The surface this antibody Fv covers on alkylmercury lyase from Pseudonocardia is a patchwork of loops, bordered by helix and short stretches of strand. All structures here are predicted, and every change in binding is a model's judgment of those structures, with nothing measured.

The target, possibly a single domain of the enzyme: MRVELLVVPNCPHENVASQRLRQALDDAGHATTPVEVRTMTAEAVAGTPEFAGSPTILLDGVDPFAEHATGPGAFSCRVYRCEAGLSGAPSTEQLRQVLRR

The starting Fv: VH: EVQLVESGPALVKPTQTLTLTCSFSGFSLNANLAMVSWIRQPPGKALEWLALIIYYGGEDYITYSSSLKTRLTISKDTSKSQVVLTMTNMDPVDTATYYCARSGQSYYFFSLSLDLWGRGTLVTVSS VL: QPVLTQPPSASGTPGQRVTISCSGSSSDLDNYIISWYQQVPGTAPKLLIYGNNRRPSGVPDRFSGSKSATSASLAISGLQSEDEADYYCAAEDLGGDETLVFGGGTKLTVL

Backbone model:
């Protein structure tokens, strides 16, 4: 399984997203799967239609949260709906759920 | 041009309920990630965040300061382009300038930083 | 919620570089996003820095922000008399609740 974390330079959510993703991967039995962090320059954003704001997480090239990122008009930032409210990164439990398939 | 203007009473007696209105022009409270906070500042003292309302995906998400949450209610009236703060059981220590402020869109990431502030309205709580 | 500690005052002379610090109660800022606000006495605060180190449009590049695991700093280079103001750091909690907390503020005097 290929796991990618797409972030803009110096994204303030990067460390939290990476830590939660690592924890969820370990919990799901993927302890040896690396998280590939990709820094999204303006050119990279233009060439990466899967990037839906920072951070975006791809599992085998697919954003498992894409169906929850709908709204009127264009979003310029990535937001996740968590039980506690809105967040700039998914919760560890949300990541565990998408890793269970 | 985007503007926020606070309005409400200048004087409130102890135990009364304070109602403040933040009126907006130049943007919609129905835009996704329309985010509004209330902040207060007692004379000569630090800023204190009170409450946040966010519109996202057809729903409102509301958060309050933990120390004041039992006294605070934030709501909006989108037809009037207004956000309303209610604070119950006012006390002289609640004397402050009250601000509404907006969180703008950040560079591709979610943030609550307050990029546009109203001028503030002074509320004095005195017998 | 964290307590953000700032020095109560700072000073500098015109042209000097001044830094204002902001630290959390546990000295662990990895769980927070830091922003900075300027407040000229008698006026509303103005956003200077967001997202730890980003400058909104219209803020001069002599204002800069940085964050480490233990502290955050606002730097003002080429200090000017109009920079005399109160400066507040603020933190957004990344760990769960979407709350905003302000530091106690720093009064900057330009000598």

Antibody residues carry H: for the heavy chain or L: for the light chain, and are numbered sequentially along each. Unprefixed residues belong to the target, so H13 is a target histidine. At the outset, CDR-H3 reaches from V8, P12 and H13 across to V79 and L86. CDR-H2 lies over V79, R81 and L86, CDR-H1 meets P72 and V79, and the light chain runs from P9 to R20 and also touches L86. Each variant is built on the running best and compared with it.

The mutation H:I54→M, in CDR-H2, decreases predicted affinity. Both side chains rest against L86, and H:Y108 even gains contact with F75, so the contacts offer no clear cause. Branched isoleucine may simply fit the leucine better than flexible methionine does.

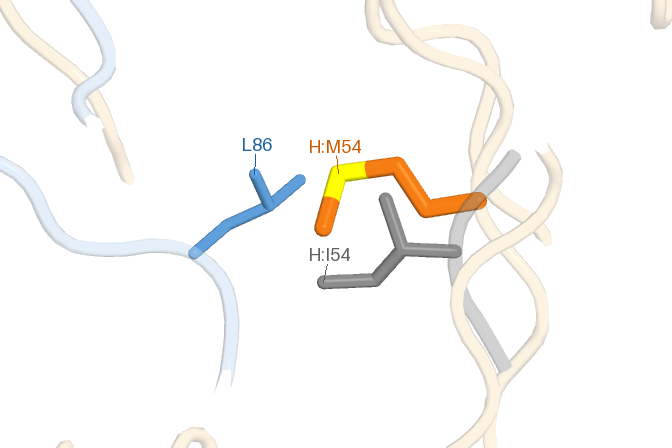
H:I54→M beside L86, with the old side chain gray, the new one orange and the target blue. Each close-up shows one of several predicted models, with close polar atoms joined by dashes; some don't hold up in repeat predictions, and the text doesn't count them.

With H:L33→F in CDR-H1, predicted affinity decreases. Leucine touches V79, and phenylalanine keeps that contact while extending to S76 and C77. Touching more of the target need not help, and the ring may be too bulky for this loop.

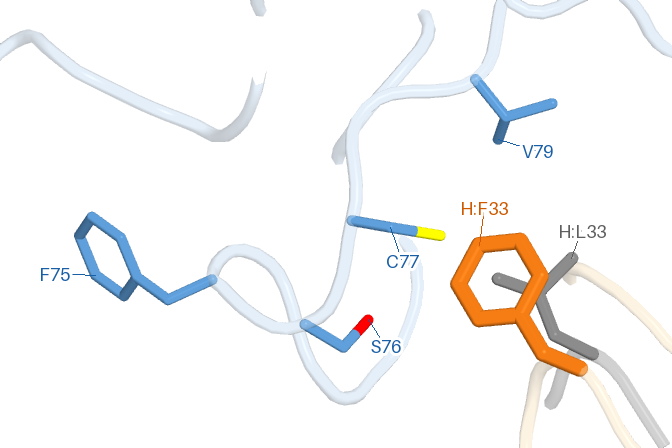
H:L33→F with F75, S76, C77 and V79.

H:Y108→P, in CDR-H3, increases predicted affinity and becomes the running best. Proline retains tyrosine's contact with V8 and its backbone-to-backbone hydrogen bond with S54. Meanwhile H:F109 gains C11 and H:Y61 hydrogen-bonds to R81, although L:L94 loses its backbone bond to R20. Proline restricts backbone motion, so it plausibly holds the loop in a shape that suits the target.

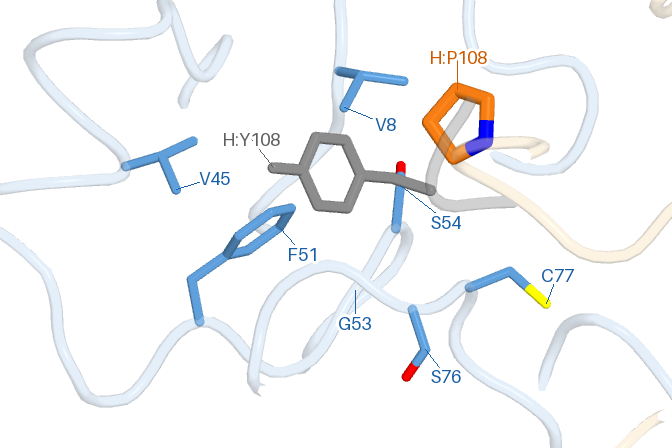
H:Y108→P among target residues including V8, G53, S54 and C77.

In CDR-H2, H:Y56→Q leaves predicted affinity essentially unchanged and is not kept. Glutamine still lies against V79 and L86 and adds a hydrogen bond to R81. That bond may just compensate for the lost aromatic surface.

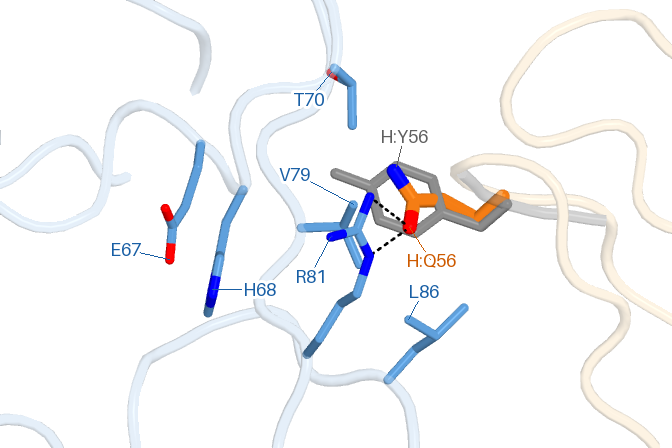
H:Y56→Q with V79, R81, L86 and nearby residues.

Predicted affinity decreases sharply with H:F110→I in CDR-H3. Isoleucine preserves the backbone hydrogen bond to H13 and touches H13 and V79, but gives up phenylalanine's contacts with L86, S87 and G88. L:L94 shifts from H13 and V16 toward L86 and S87, and L:E98 loses its bond to the L86 backbone. The ring appears to fill a space that a shorter side chain cannot.

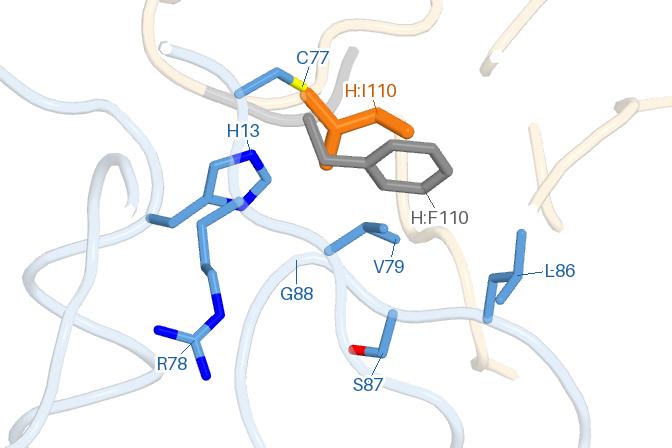
H:F110→I with the main neighbors H13, V79, L86, S87 and G88.

Next door, H:F109→P brings a large decrease in predicted affinity. Phenylalanine spans C11, P12, H13 and S54, whereas proline reaches only P12. H:P108 also loses V8, while L:L94 regains its bond to R20. The likeliest cost is the missing ring, though proline could also distort the backbone.

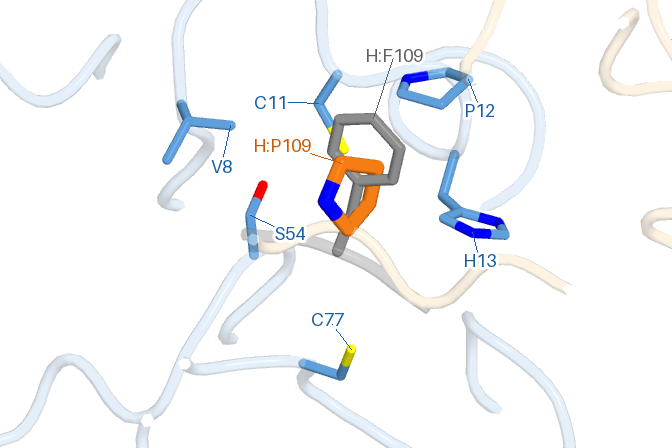
H:F109→P with V8, C11, P12, H13, S54 and C77.

When H:P108→D is tried, predicted affinity decreases. Aspartate still touches V8, but the backbone bond with S54 disappears, as does the contact of H:F109 with C11. The returning bond between L:L94 and R20 does not make up for it. This fits the idea that proline sets the loop's shape, and a charge beside nonpolar V8 may also be unwelcome.

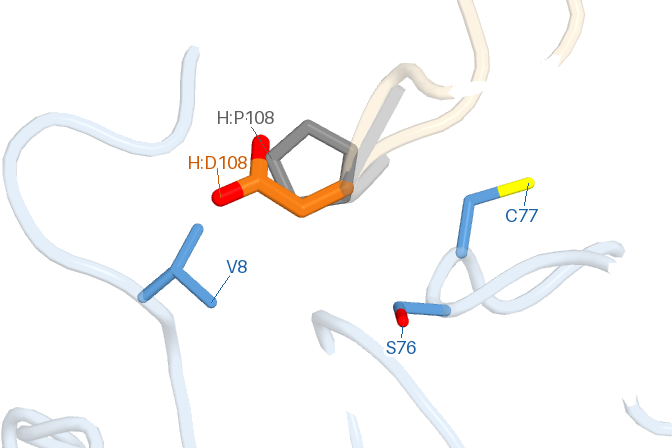
H:P108→D with V8, S76 and C77.

H:F109→V decreases predicted affinity steeply. Valine holds on to P12 but loses C11, H13 and S54. Around it, H:F110 gains C77, and L:I33 takes over from L:L94 against H13. Since valine constrains the backbone far less than proline, the loss of the ring looks like the shared cause.

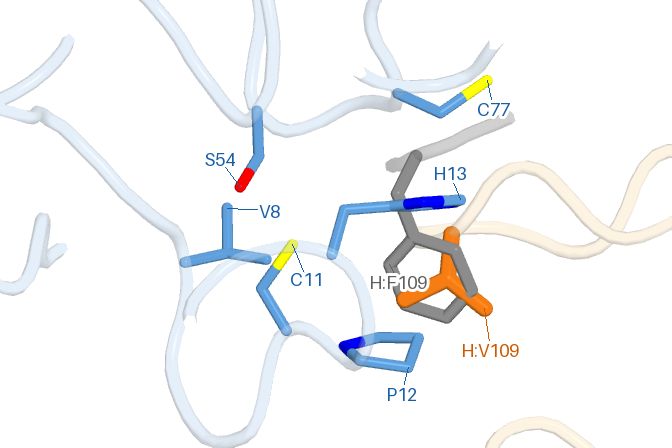
H:F109→V with V8, C11, P12, H13, S54 and C77.

The charge reversal L:E98→R, in CDR-L3, makes no real difference to predicted affinity and is set aside. Glutamate lies against G85 and L86 and hydrogen-bonds to the L86 backbone, while arginine only grazes L86. Those glutamate contacts seem to contribute little on balance.

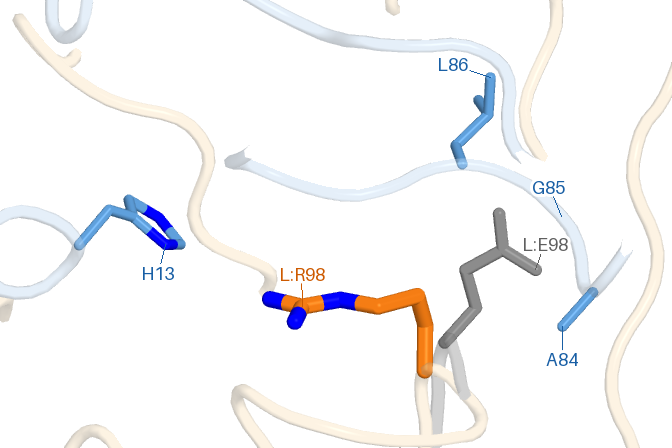
L:E98→R with H13, A84, G85 and L86.

Predicted affinity holds steady with L:L94→I, also in CDR-L3, so leucine stays. Leucine touches both H13 and V16 on the target's helix, and isoleucine keeps only V16. Either aliphatic shape apparently covers this spot adequately.

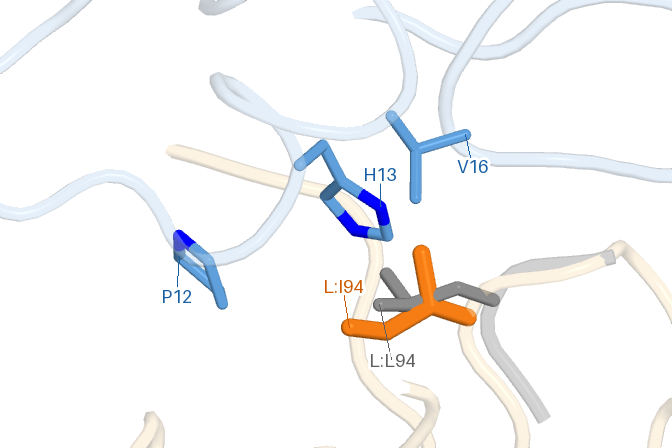
L:L94→I with P12, H13 and V16.

For H:Y107→I in CDR-H3, predicted affinity decreases. Both residues make only glancing contact with C77, so the interface does not explain the result. Tyrosine might instead support the conformation of the antibody's own loop.

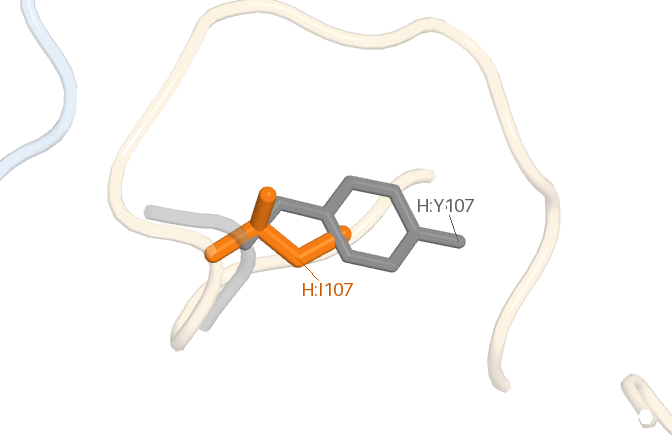
H:Y107→I, with no target residue near enough to be drawn.

The mutation H:F109→L produces a large decrease in predicted affinity. Leucine is sizeable and hydrophobic, yet it too retains only P12 and lets go of C11, H13 and S54. Together with proline and valine, it suggests that this site needs the reach and flat face of a ring.

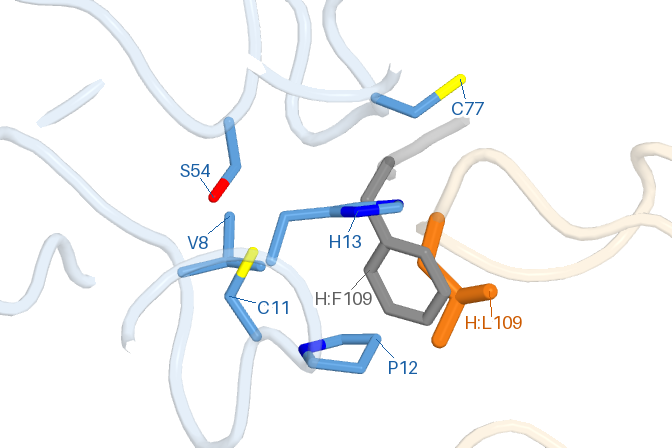
H:F109→L with V8, C11, P12, H13, S54 and C77.

One variant combines L:G51→F and L:R54→Y in CDR-L2 with L:L94→F in CDR-L3, and predicted affinity decreases greatly. In the running best, L:G51 skims N10 and P12, L:R54 hydrogen-bonds to the P9 backbone, and L:L94 meets H13 and V16. The model cannot place this variant reliably, so its contacts are unknown. The added rings may crowd the surface, but no single mutation can be blamed.

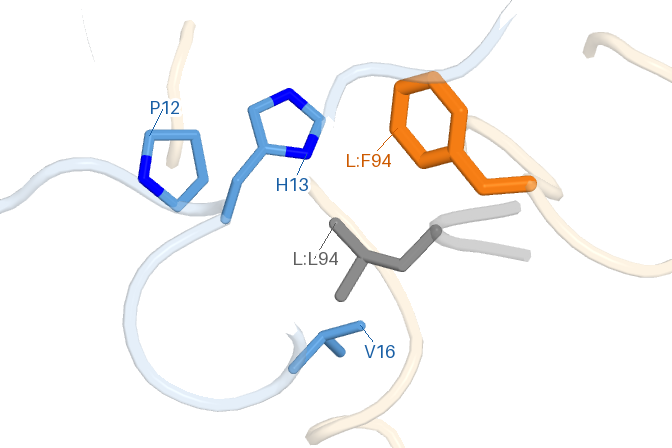
L:L94→F near P12, H13 and V16, with the variant laid onto the earlier design's pose.

With L:G96→F in CDR-L3, predicted affinity increases, and the mutation joins H:P108 in the running best. Glycine only brushes the stretch from A84 to S87, whereas phenylalanine settles against C82, A84, S87 and S91. The ring probably covers surface that glycine, lacking a side chain, leaves open.

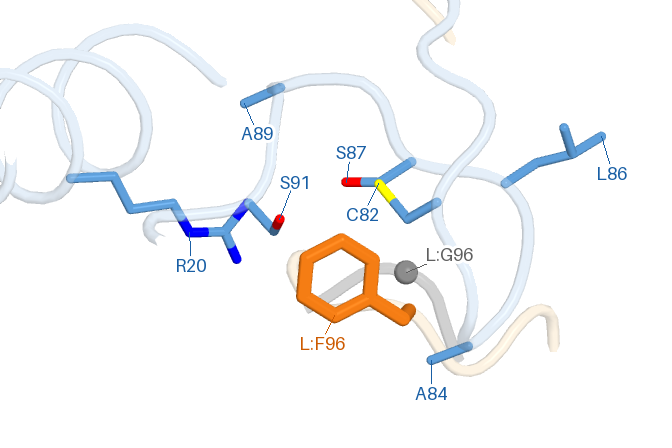
L:G96→F with target residues including R20, C82, A84, S87 and S91.

H:N32→S, in CDR-H1, leaves predicted affinity about level and is not carried forward. Asparagine rests on G71 and P72, while the smaller serine is only loosely near those residues and F75. Elsewhere H:E59 forms a salt bridge with R81, and the H:Y107 backbone bonds to S76. These gains may offset the looser fit.

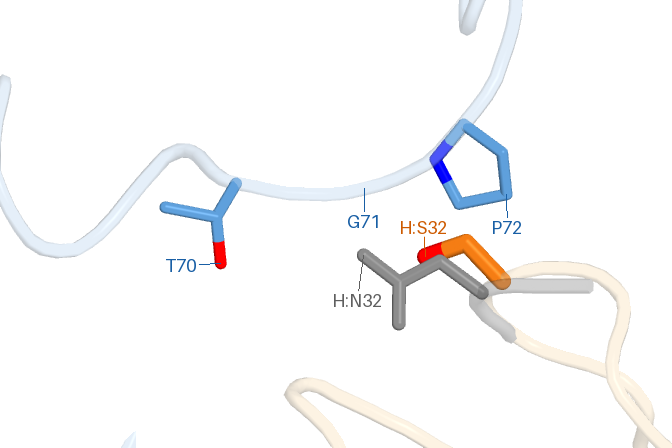
H:N32→S with T70, G71 and P72.

Predicted affinity scarcely moves with H:G57→R in CDR-H2, and the running best stands. Glycine's backbone hydrogen bond to R81 gives way to a bond from arginine to the H68 backbone, and H:E59 pairs with R81. This looks like an even exchange of polar contacts.

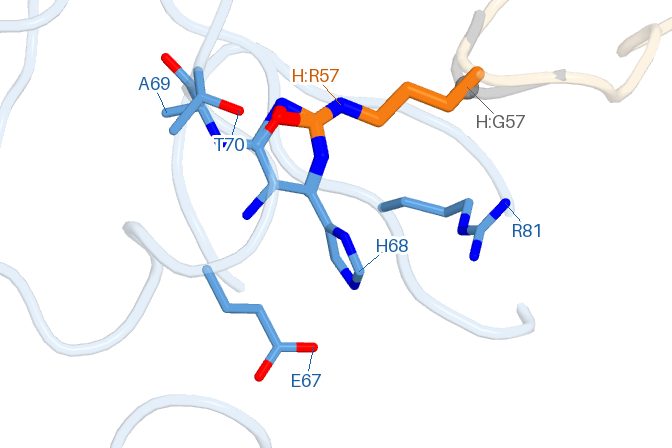
H:G57→R with E67, H68, A69, T70 and R81.

Combining H:N32→V, H:G57→R and L:E98→Q increases predicted affinity, and all three enter the running best. H:V32 sits against T70 in place of G71 and P72. H:R57 now bonds to the backbones of E67 and A69, a natural role for a long hydrogen-bond donor, and preserves glycine's backbone bond to R81. L:Q98 loses G85 but keeps both the contact and the hydrogen bond with L86, without a charge. H:Y107 also gains a backbone-to-backbone bond with C77. Arginine alone made no difference, and valine and glutamine are never tried singly, so the gain belongs to the set.

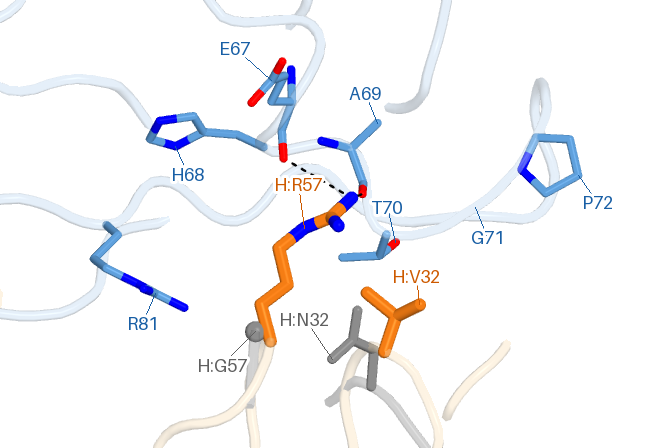
H:G57→R and H:N32→V with the stretch from E67 to P72, and R81.

That variant is the best overall, carrying H:N32→V, H:G57→R, H:Y108→P, L:G96→F and L:E98→Q. Its predicted affinity is far above that of the starting design, and its interface is modelled with confidence.

Its sequence: VH: EVQLVESGPALVKPTQTLTLTCSFSGFSLNAVLAMVSWIRQPPGKALEWLALIIYYRGEDYITYSSSLKTRLTISKDTSKSQVVLTMTNMDPVDTATYYCARSGQSYPFFSLSLDLWGRGTLVTVSS VL: QPVLTQPPSASGTPGQRVTISCSGSSSDLDNYIISWYQQVPGTAPKLLIYGNNRRPSGVPDRFSGSKSATSASLAISGLQSEDEADYYCAAEDLGFDQTLVFGGGTKLTVL

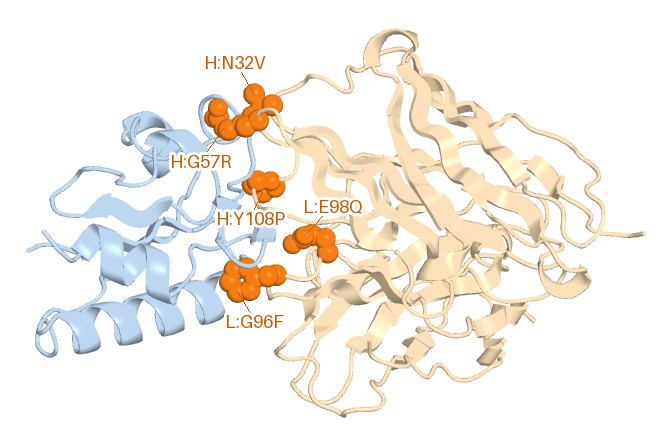
The whole final complex, with the target pale blue, the binder pale orange and the side chains that differ from the start as orange spheres.

The predictions favor a binder anchored by neighboring rings in CDR-H3: H:F109 against C11, P12, H13 and S54, and H:F110 against V79, S87 and G88. They favor a rigid proline at H:108, beside V8 and bonded through its backbone to S54, and tyrosine over isoleucine at H:107. Another ring, L:F96, suits the patch formed by R20, C82, A84, S87 and S91. Branched aliphatic residues do best among those tried at H:33, by V79, and at H:54, by L86. Around the core, H:V32, H:R57 and L:Q98 are favored as a group, with the polar pair bonding to the target's backbone. H:56 accepts tyrosine or glutamine, and L:94 leucine or isoleucine.

Above all, the predictions argue against replacing H:F109 or H:F110 with smaller, nonaromatic side chains. They also disfavor aspartate at H:108, methionine at H:54, phenylalanine at H:33, and aromatics introduced together at L:51, L:54 and L:94. On this modelled surface, extra bulk or an extra hydrogen bond is no benefit in itself, and a ring seems to pay off only where there is room for it.